Substitutions in a nanobody modelled against an Smr domain-containing protein

The target was an Smr domain-containing protein from unclassified Gammaproteobacteria, possibly a single domain of it: MKRFQERGIECLDLHGVRHHEVEEVVLDFCLSQQNFIPLKIICGNSKKMIDLCEKSLNNSEITYQMQRYGIILITKI

The starting binder was a nanobody (VHH) of 121 residues: QVQLQESGGGVVGPGGSLRLACAFSGRTDGILIAAWFRQTPGEERDFVAAILSGSGRTSYGDFVEGRFTITRDNAKNTVNLQMNFLKPEDTADYYCAAVATTSSGKHKLYWGQGTQVTVSS

Structure prediction before any mutation:
């Protein structure tokens, strides 16, 4: 996985993250970066990756929107 | 339920070191993330460090600049923060936190009571 900043927005790229690690990786990103909302998560074109990310966010009651397929924008934590 | 108790805070001179400890008790088997935050009066809590239970990966806030190290001792059910090269700007209440999975699969964030760190010249 890869963290970077794009146009002032903190981004997490889930490429290469194993499915069983997605939950904790997404939570760590949200927890560590919560003062810098909005945040972006790049899931790519993998439905499984998108589903795992959304499940983690929903279980934490984190507000997000799909900016476009595979790109999640976190708006409230 | 998870309860968290911090210890190790105190007063130290600039450049000094302190080691904070956080003891977990209660239902500790679902902890996904253990973390430290800090807060000064009138400000938001700042992320200091986290350690992930599954991978053992660590992450740090940018202001840490390699000066702090988070470690976890599963046998003692503790998480520790080694703080070196302390600066007056590190003066804050330090809070232990944990994210745990409940039986329903939801995540819950638990906080300790805080321990004061004062770095004064």

The site centred on a target helix carrying acidic Glu21, Glu23, Glu24 and Asp28 alongside hydrophobic Val25, Leu27 and Leu31. Around it lay Arg3 in a strand, Asn35 in a loop, and Asn59 and Ser60 in another helix. The binder's CDR1 and CDR2 loops met the central helix, CDR3 reached toward target Asn59 and Ser60, and the framework touched target Leu31, Ser32 and Asn35.

All structures and binding effects described here were computed rather than measured. Numbering is sequential along each chain and follows no antibody scheme. Each candidate carried substitutions in the binder and was compared with the baseline, the best design up to that point.

1. Leu52Tyr replaced a CDR2 leucine that packed against target Glu24 and Asp28. The candidate was predicted to bind worse. Tyr52 kept that packing and hydrogen-bonded to Asp28 and the Glu24 backbone, but neighbouring binder residues suffered: Ile33 lost Asp28, Gly54 lost its backbone hydrogen bond to Glu24, and Arg57 lost its salt bridge with target Glu21. The rigid ring probably displaced them.

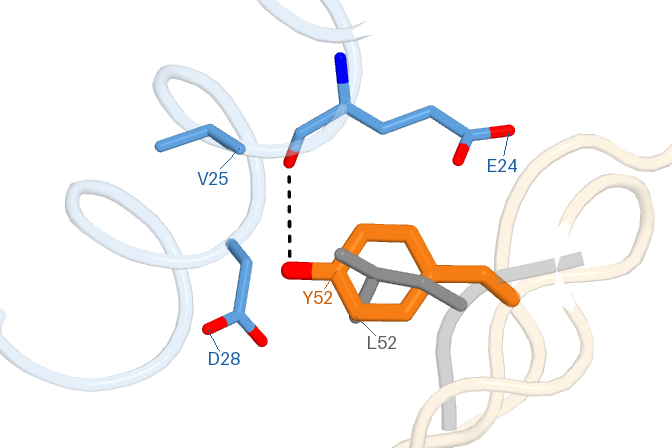
Leu52Tyr is shown with target Glu24, Val25 and Asp28, with the old side chain gray, the new one orange and target residues blue. Dashes in these pictures mark polar contacts in a single prediction; the text counts only contacts that most of the models share.

2. His107Arg changed a CDR3 histidine that hydrogen-bonded to target Glu23 and Ser60 and packed against them, Leu27, Ser56 and Asn59. This was predicted to strengthen binding, and the candidate became the baseline. Arg107 formed a salt bridge with Glu23 and kept the backbone-to-backbone hydrogen bond with Asn59. Pairing a full positive charge with the glutamate apparently outweighed some lost contacts, including the bridge from binder Arg57 to target Glu21.

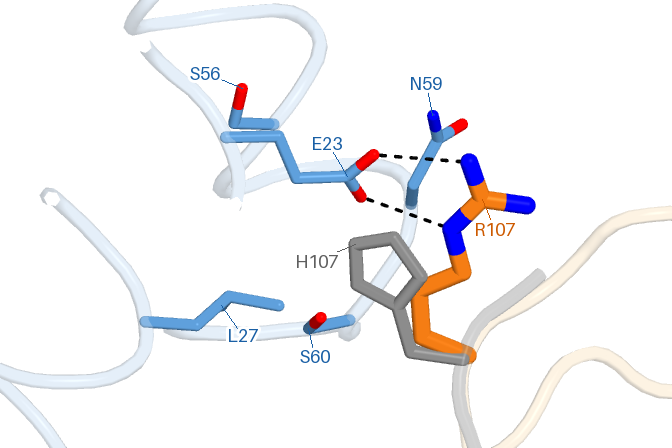
His107Arg is shown with target Glu23, Leu27, Ser56, Asn59 and Ser60.

3. Leu52Tyr was tested on the new baseline, where the leucine still lay against target Glu24 and Asp28. It was again predicted to weaken binding. The tyrosine hydrogen-bonded to Asp28 and binder Phe47 reached target Leu31, but binder Leu32, Ile33 and Gly54 each lost a contact with the helix. A new hydrogen bond did not seem to repay the disturbance around the ring.

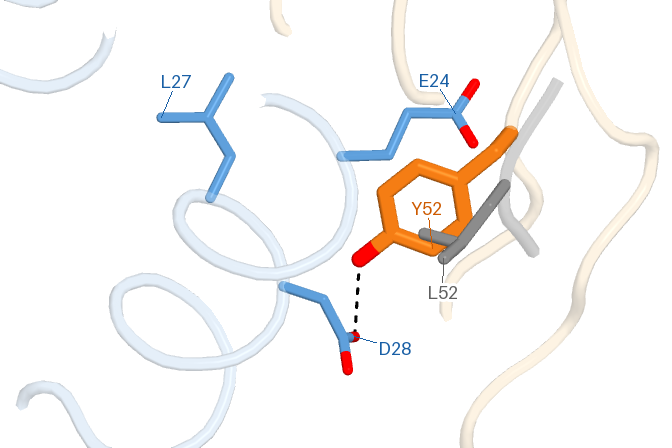
Leu52Tyr is shown with target Glu24, Leu27 and Asp28.

4. Ser55Asp altered a CDR2 serine that hydrogen-bonded to target Glu24 through both backbone and side chain. The candidate was predicted to bind far worse. Those bonds disappeared, and Asp55 sat close to target Glu21 and Glu24. Repulsion between like charges probably compounded the loss, even though binder Arg57 regained its salt bridge.

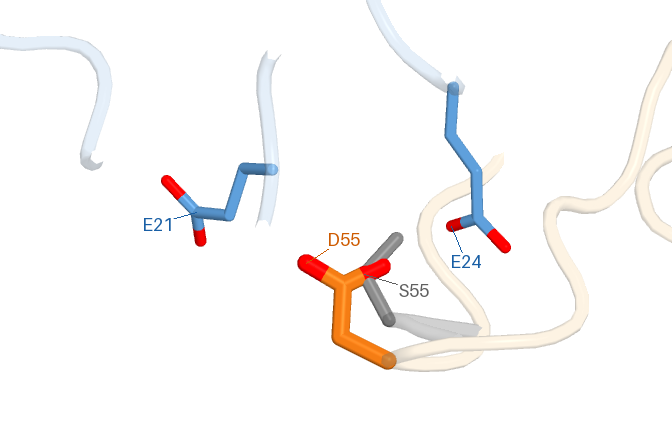
Ser55Asp is shown with target Glu21 and Glu24.

5. Ile33Val shortened a CDR1 side chain that rested on target Leu27 and Asp28. Weaker binding was predicted. Val33 only grazed the helix, although binder Leu32 picked up contact with Leu27. In this setting, removing a methyl group seemingly left the packing too loose.

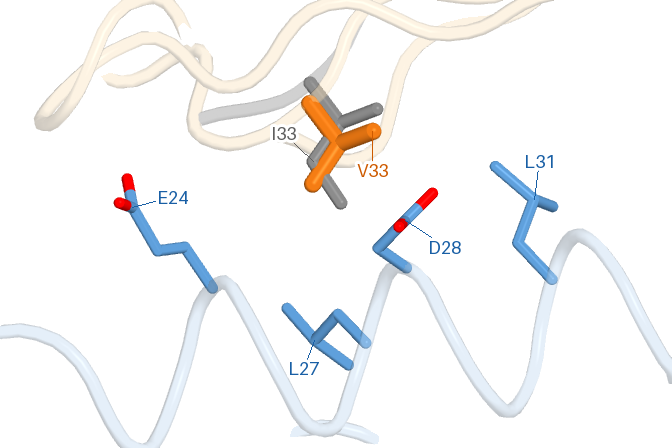
Ile33Val is shown with target Glu24, Leu27, Asp28 and Leu31.

6. Ile33Arg + Leu52Phe + Leu109Gly changed residues that packed, respectively, on target Leu27 and Asp28, Glu24 and Asp28, and Leu31. Together they were predicted to weaken binding greatly, and the binder could not be placed with confidence. Altering so much aliphatic packing at once may have undermined the interface, but no single substitution could be blamed.

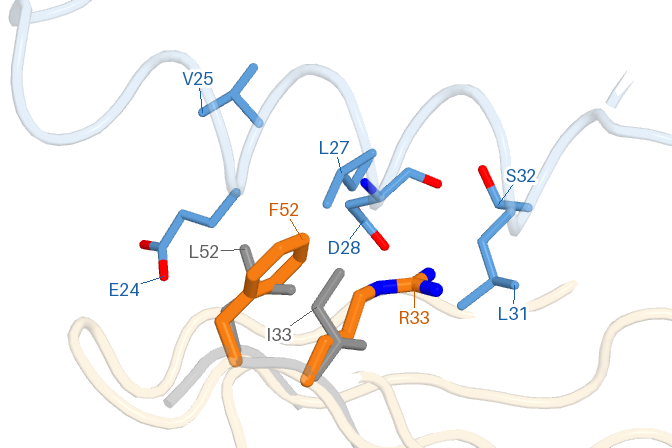
Ile33Arg and Leu52Phe are overlaid on the earlier design's pose, near target Glu24, Leu27, Asp28 and Leu31.

7. Ala50Lys + Gly54Asp + Arg107Ile replaced an alanine that skimmed target Asp28, a glycine whose backbone bonded to Glu24, and the arginine paired with Glu23. This candidate was predicted to bind much worse and yielded no reliable complex. Crowding at position 50, an acid beside Glu24 and loss of the salt bridge were all possible causes.

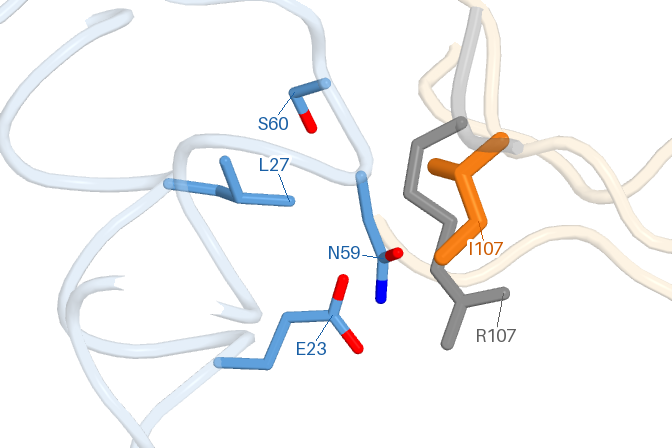
Arg107Ile is overlaid on the earlier design's pose, near target Glu23, Leu27, Asn59 and Ser60.

8. Arg107Thr exchanged only the arginine, which bridged to target Glu23 and lay against Asn59 and Ser60. The substitution was predicted to weaken binding. Thr107 retained the backbone bond to Asn59 and packing on Ser60 but no longer reached Glu23. This supported the inference that length and positive charge mattered here.

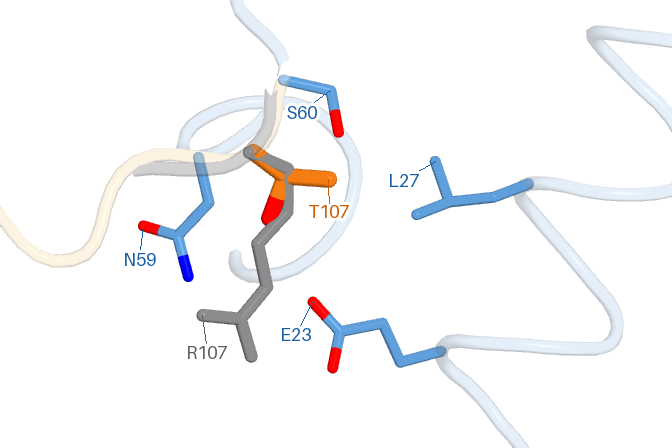
Arg107Thr is shown with target Glu23, Leu27, Asn59 and Ser60.

9. Gly54Ser added a side chain where the CDR2 backbone hydrogen-bonded to target Glu24. Predicted binding was essentially unchanged, and the baseline stood. Ser54 preserved the bond and added packing on Glu24, suggesting that the loop did not require glycine.

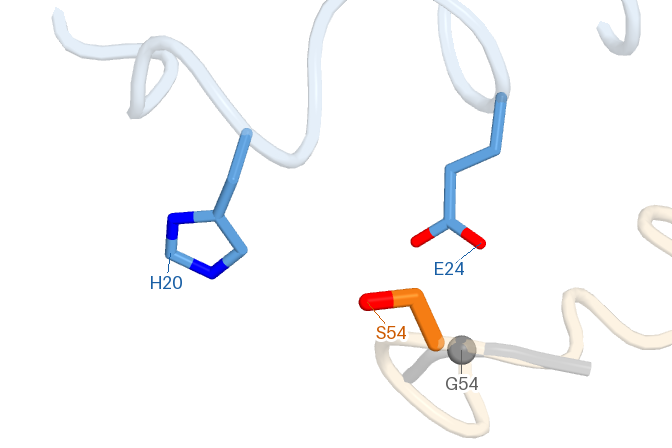
Gly54Ser is shown with target His20 and Glu24.

10. Leu32Glu + Ser55Gly + Ser59Arg replaced a leucine lying on target Glu23 and serines hydrogen-bonded to Glu24 and Asp28, respectively. Much weaker binding was predicted, with no dependable binding geometry. Binder Glu32 might have been repelled by Glu23, and binder Arg59 by target Arg3, while Gly55 lacked the bonding hydroxyl. These effects could not be separated.

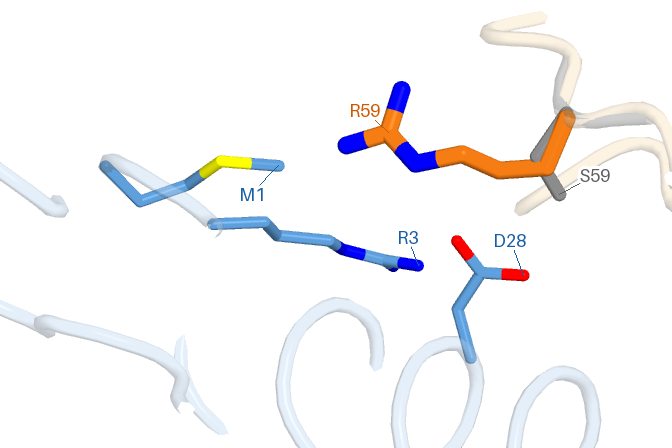
Ser59Arg is overlaid on the earlier design's pose, near target Met1, Arg3 and Asp28.

11. Ser55Tyr put an aromatic residue in place of the serine bonded to target Glu24. The candidate was predicted to bind worse. Tyr55 lost those bonds and only brushed target His20 and Glu21, although binder Ser53 gained a hydrogen bond to Glu24. The hydroxyl evidently needed to sit close to the backbone, as it does in serine.

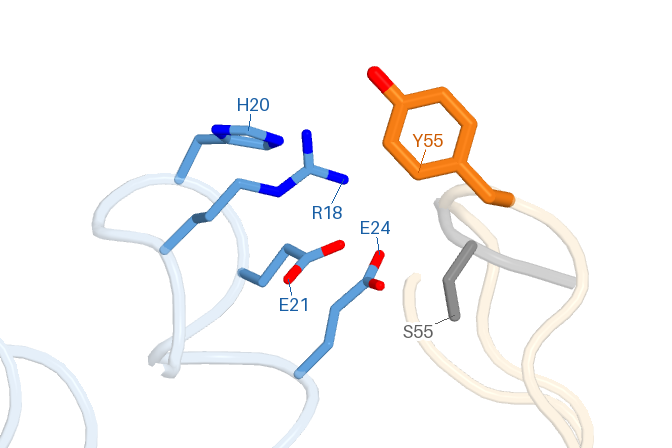
Ser55Tyr is shown with target Arg18, His20, Glu21 and Glu24.

12. Ile33Thr + Ala35Arg + Val99Leu changed the isoleucine on target Leu27 and Asp28, a CDR1 alanine just touching Leu31, and a CDR3 valine just touching Leu27 and Leu31. The combination was predicted to weaken binding, and the binder adopted a different pose. Arg35 bridged to target Glu23 and hydrogen-bonded to Ser60 and the Asn59 backbone. Leu99 packed on target Leu31 and Ser60, while Thr33 made only faint contact. The new interactions apparently did not compensate for leaving the original arrangement.

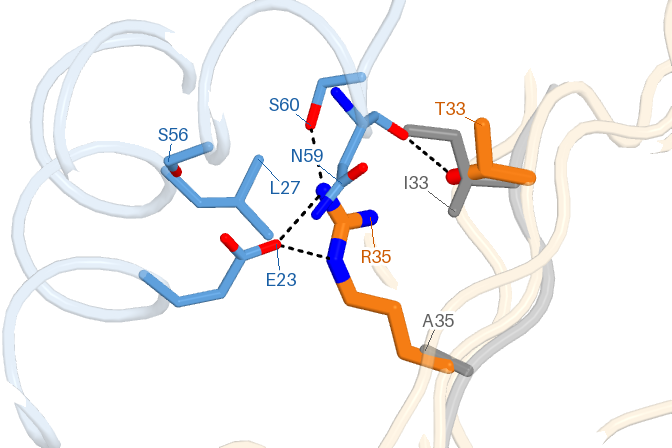
Ala35Arg and Ile33Thr are shown with target Glu23, Leu27, Asn59 and Ser60, with the old binder overlaid on the new pose.

13. Leu32Val + Ser59Asp + Lys106Thr altered residues that contacted target Glu23, Asp28 and Asn59, respectively. The candidate was predicted to bind about as well as the baseline and was not retained. Binder Asp59 formed a salt bridge with target Arg3 but also pressed against the like-charged Asp28, and Val32 and Thr106 made only marginal contact. Gains and losses may have cancelled.

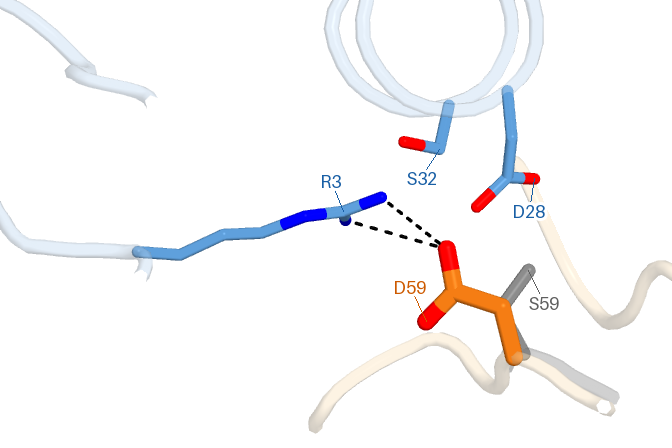
Ser59Asp is shown with target Arg3, Asp28 and Ser32.

14. Ala35Ser added a hydroxyl to the alanine at the edge of target Leu31. It was predicted to weaken binding. Ser35 touched Leu31 just as lightly, so the contacts did not explain the result. An unpartnered polar group beside a hydrophobic residue was one possible cost.

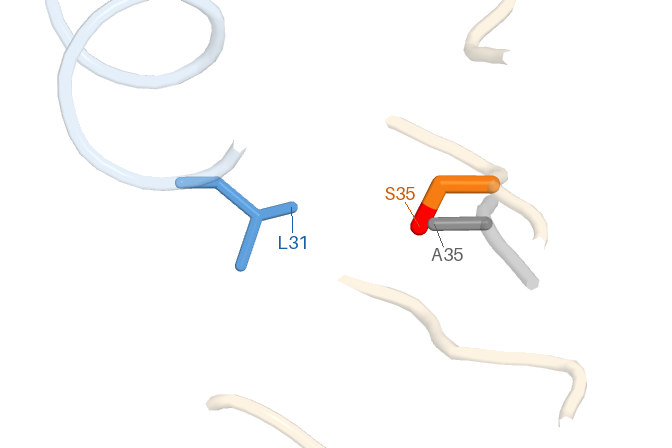
Ala35Ser is shown with target Leu31.

15. Leu52Met exchanged the leucine on target Glu24 and Asp28 for an unbranched side chain. The candidate was predicted to bind better and became the baseline. Met52 packed on the same residues, so the gain had no obvious source in the contacts. Its flexibility may have let it fit the helix without the disruption seen with tyrosine.

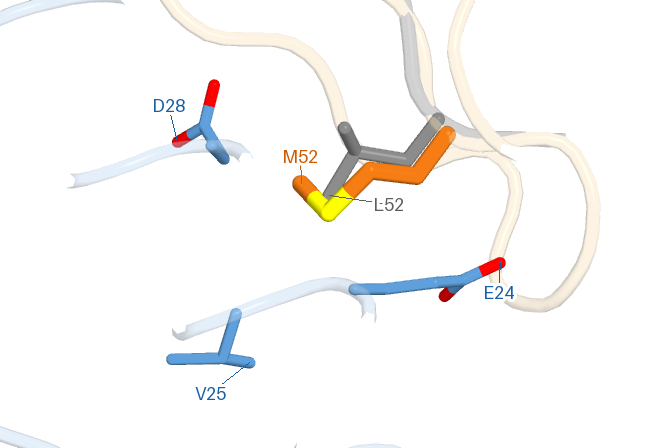
Leu52Met is shown with target Glu24, Val25 and Asp28.

16. Gly105Tyr enlarged a CDR3 residue that scarcely contacted target Asn59. No appreciable change in binding was predicted, and the baseline was kept. Tyr105 remained just as peripheral, suggesting that its ring found no target surface to cover.

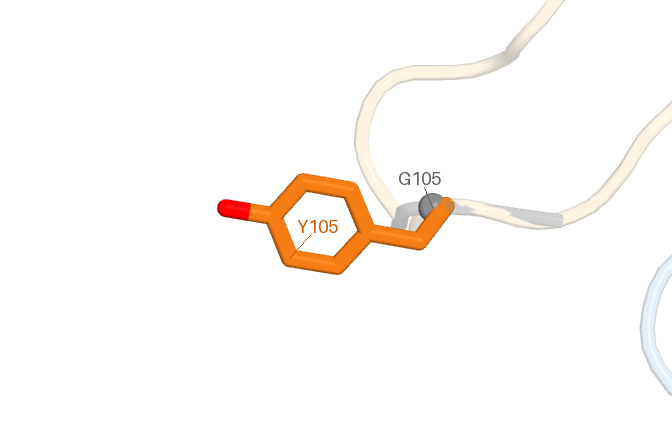
Gly105Tyr is shown with no target residue near enough to be drawn.

17. Ile33Val + Gly54Thr + Ser59Asp changed the isoleucine on target Leu27 and Asp28, the glycine bonded to Glu24, and the serine bonded to Asp28. The set was predicted to strengthen binding and was carried into the baseline. Val33 packed on Glu24, Thr54 added a side-chain hydrogen bond to it, and binder Asp59 bridged to target Arg3 despite the nearby Asp28. Binder Leu32 also reached target Leu27, Met52 reached Val25, and the Ser53 backbone bonded to Glu24. The loops appeared to settle more closely onto the helix. No substitution could be credited individually, and the earlier result with Ile33Val alone suggested that its effect depended on its neighbours.

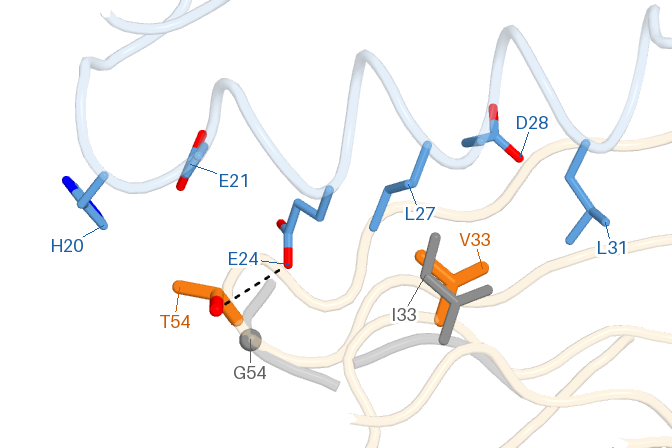
Ile33Val and Gly54Thr are shown with target His20, Glu21, Glu24, Leu27, Asp28 and Leu31.

18. Thr54Arg replaced the threonine whose backbone and side chain bonded to target Glu24. Binding was predicted to stay about the same, so threonine remained. Arg54 kept the backbone bond, packed on Glu24 and hydrogen-bonded to the backbone of target His20, but formed no salt bridge. One polar contact had seemingly been traded for another.

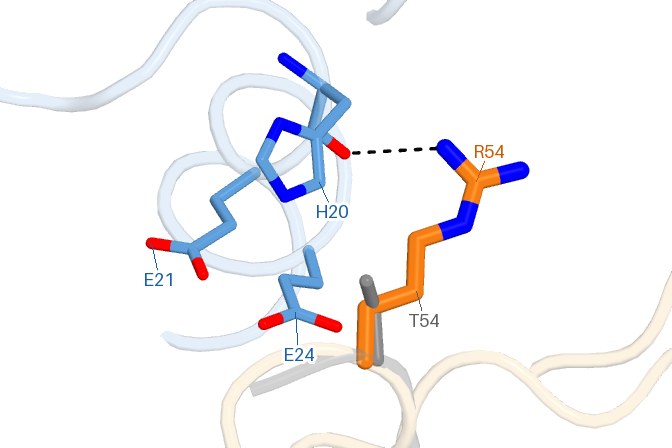
Thr54Arg is shown with target His20, Glu21 and Glu24.

19. Ala50Phe introduced a large ring at a CDR2 position that lightly touched target Asp28. This was predicted to weaken binding severely, and the position of the binder became uncertain. The space beside the helix was probably too small for the ring, consistent with the result for the candidate containing Ala50Lys.

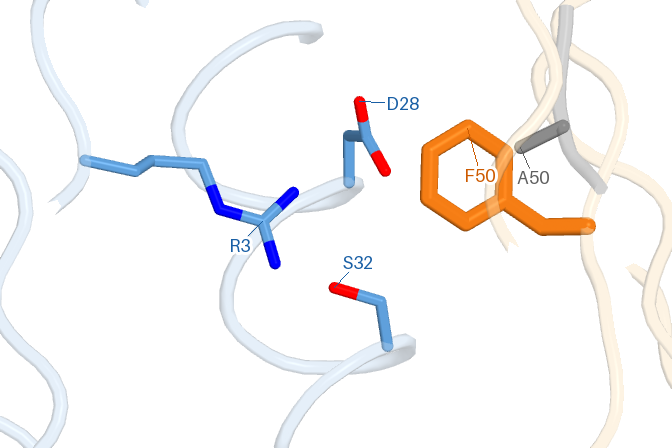
Ala50Phe is shown with target Arg3, Asp28 and Ser32.

The best design overall was candidate 17, which carried Ile33Val + Leu52Met + Gly54Thr + Ser59Asp + His107Arg. It had a confidently modelled interface and was predicted to bind far better than the starting nanobody.

Its sequence was: QVQLQESGGGVVGPGGSLRLACAFSGRTDGILVAAWFRQTPGEERDFVAAIMSTSGRTDYGDFVEGRFTITRDNAKNTVNLQMNFLKPEDTADYYCAAVATTSSGKRKLYWGQGTQVTVSS

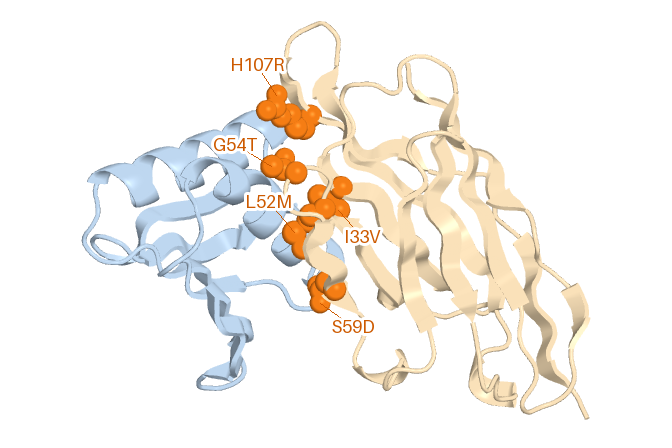
The final complex is shown with the target pale blue, the binder pale orange and the side chains that differ from the start as orange spheres.

Against this target, the predictions favored a binder that met the acidic helix with well-placed hydrogen bonds and positive charge. Binder residues 53 to 55 gripped target Glu24, with serine preferred at 55, whereas position 54 tolerated glycine, serine, threonine or arginine. Position 107 favored a long cationic side chain reaching target Glu23. In the final model, binder Arg57 also paired with target Glu21, and binder Asp59 with target Arg3, although the latter's benefit was never isolated.

Packing favored flexible methionine at binder position 52 and aliphatic residues at 32 and 33, with valine at 33 succeeding only alongside other substitutions. Binder Val99 covered target Leu27, Phe37 and Leu109 covered Leu31, and the framework at 44, 45 and 47 held target Asn35 and Ser32. The predictions argued against acid or a large ring at 55, tyrosine at 52, bulk at 50, serine in place of Ala35 and a short neutral residue at 107. Added hydrogen bonds brought no predicted gain when they came at the expense of the surrounding fit.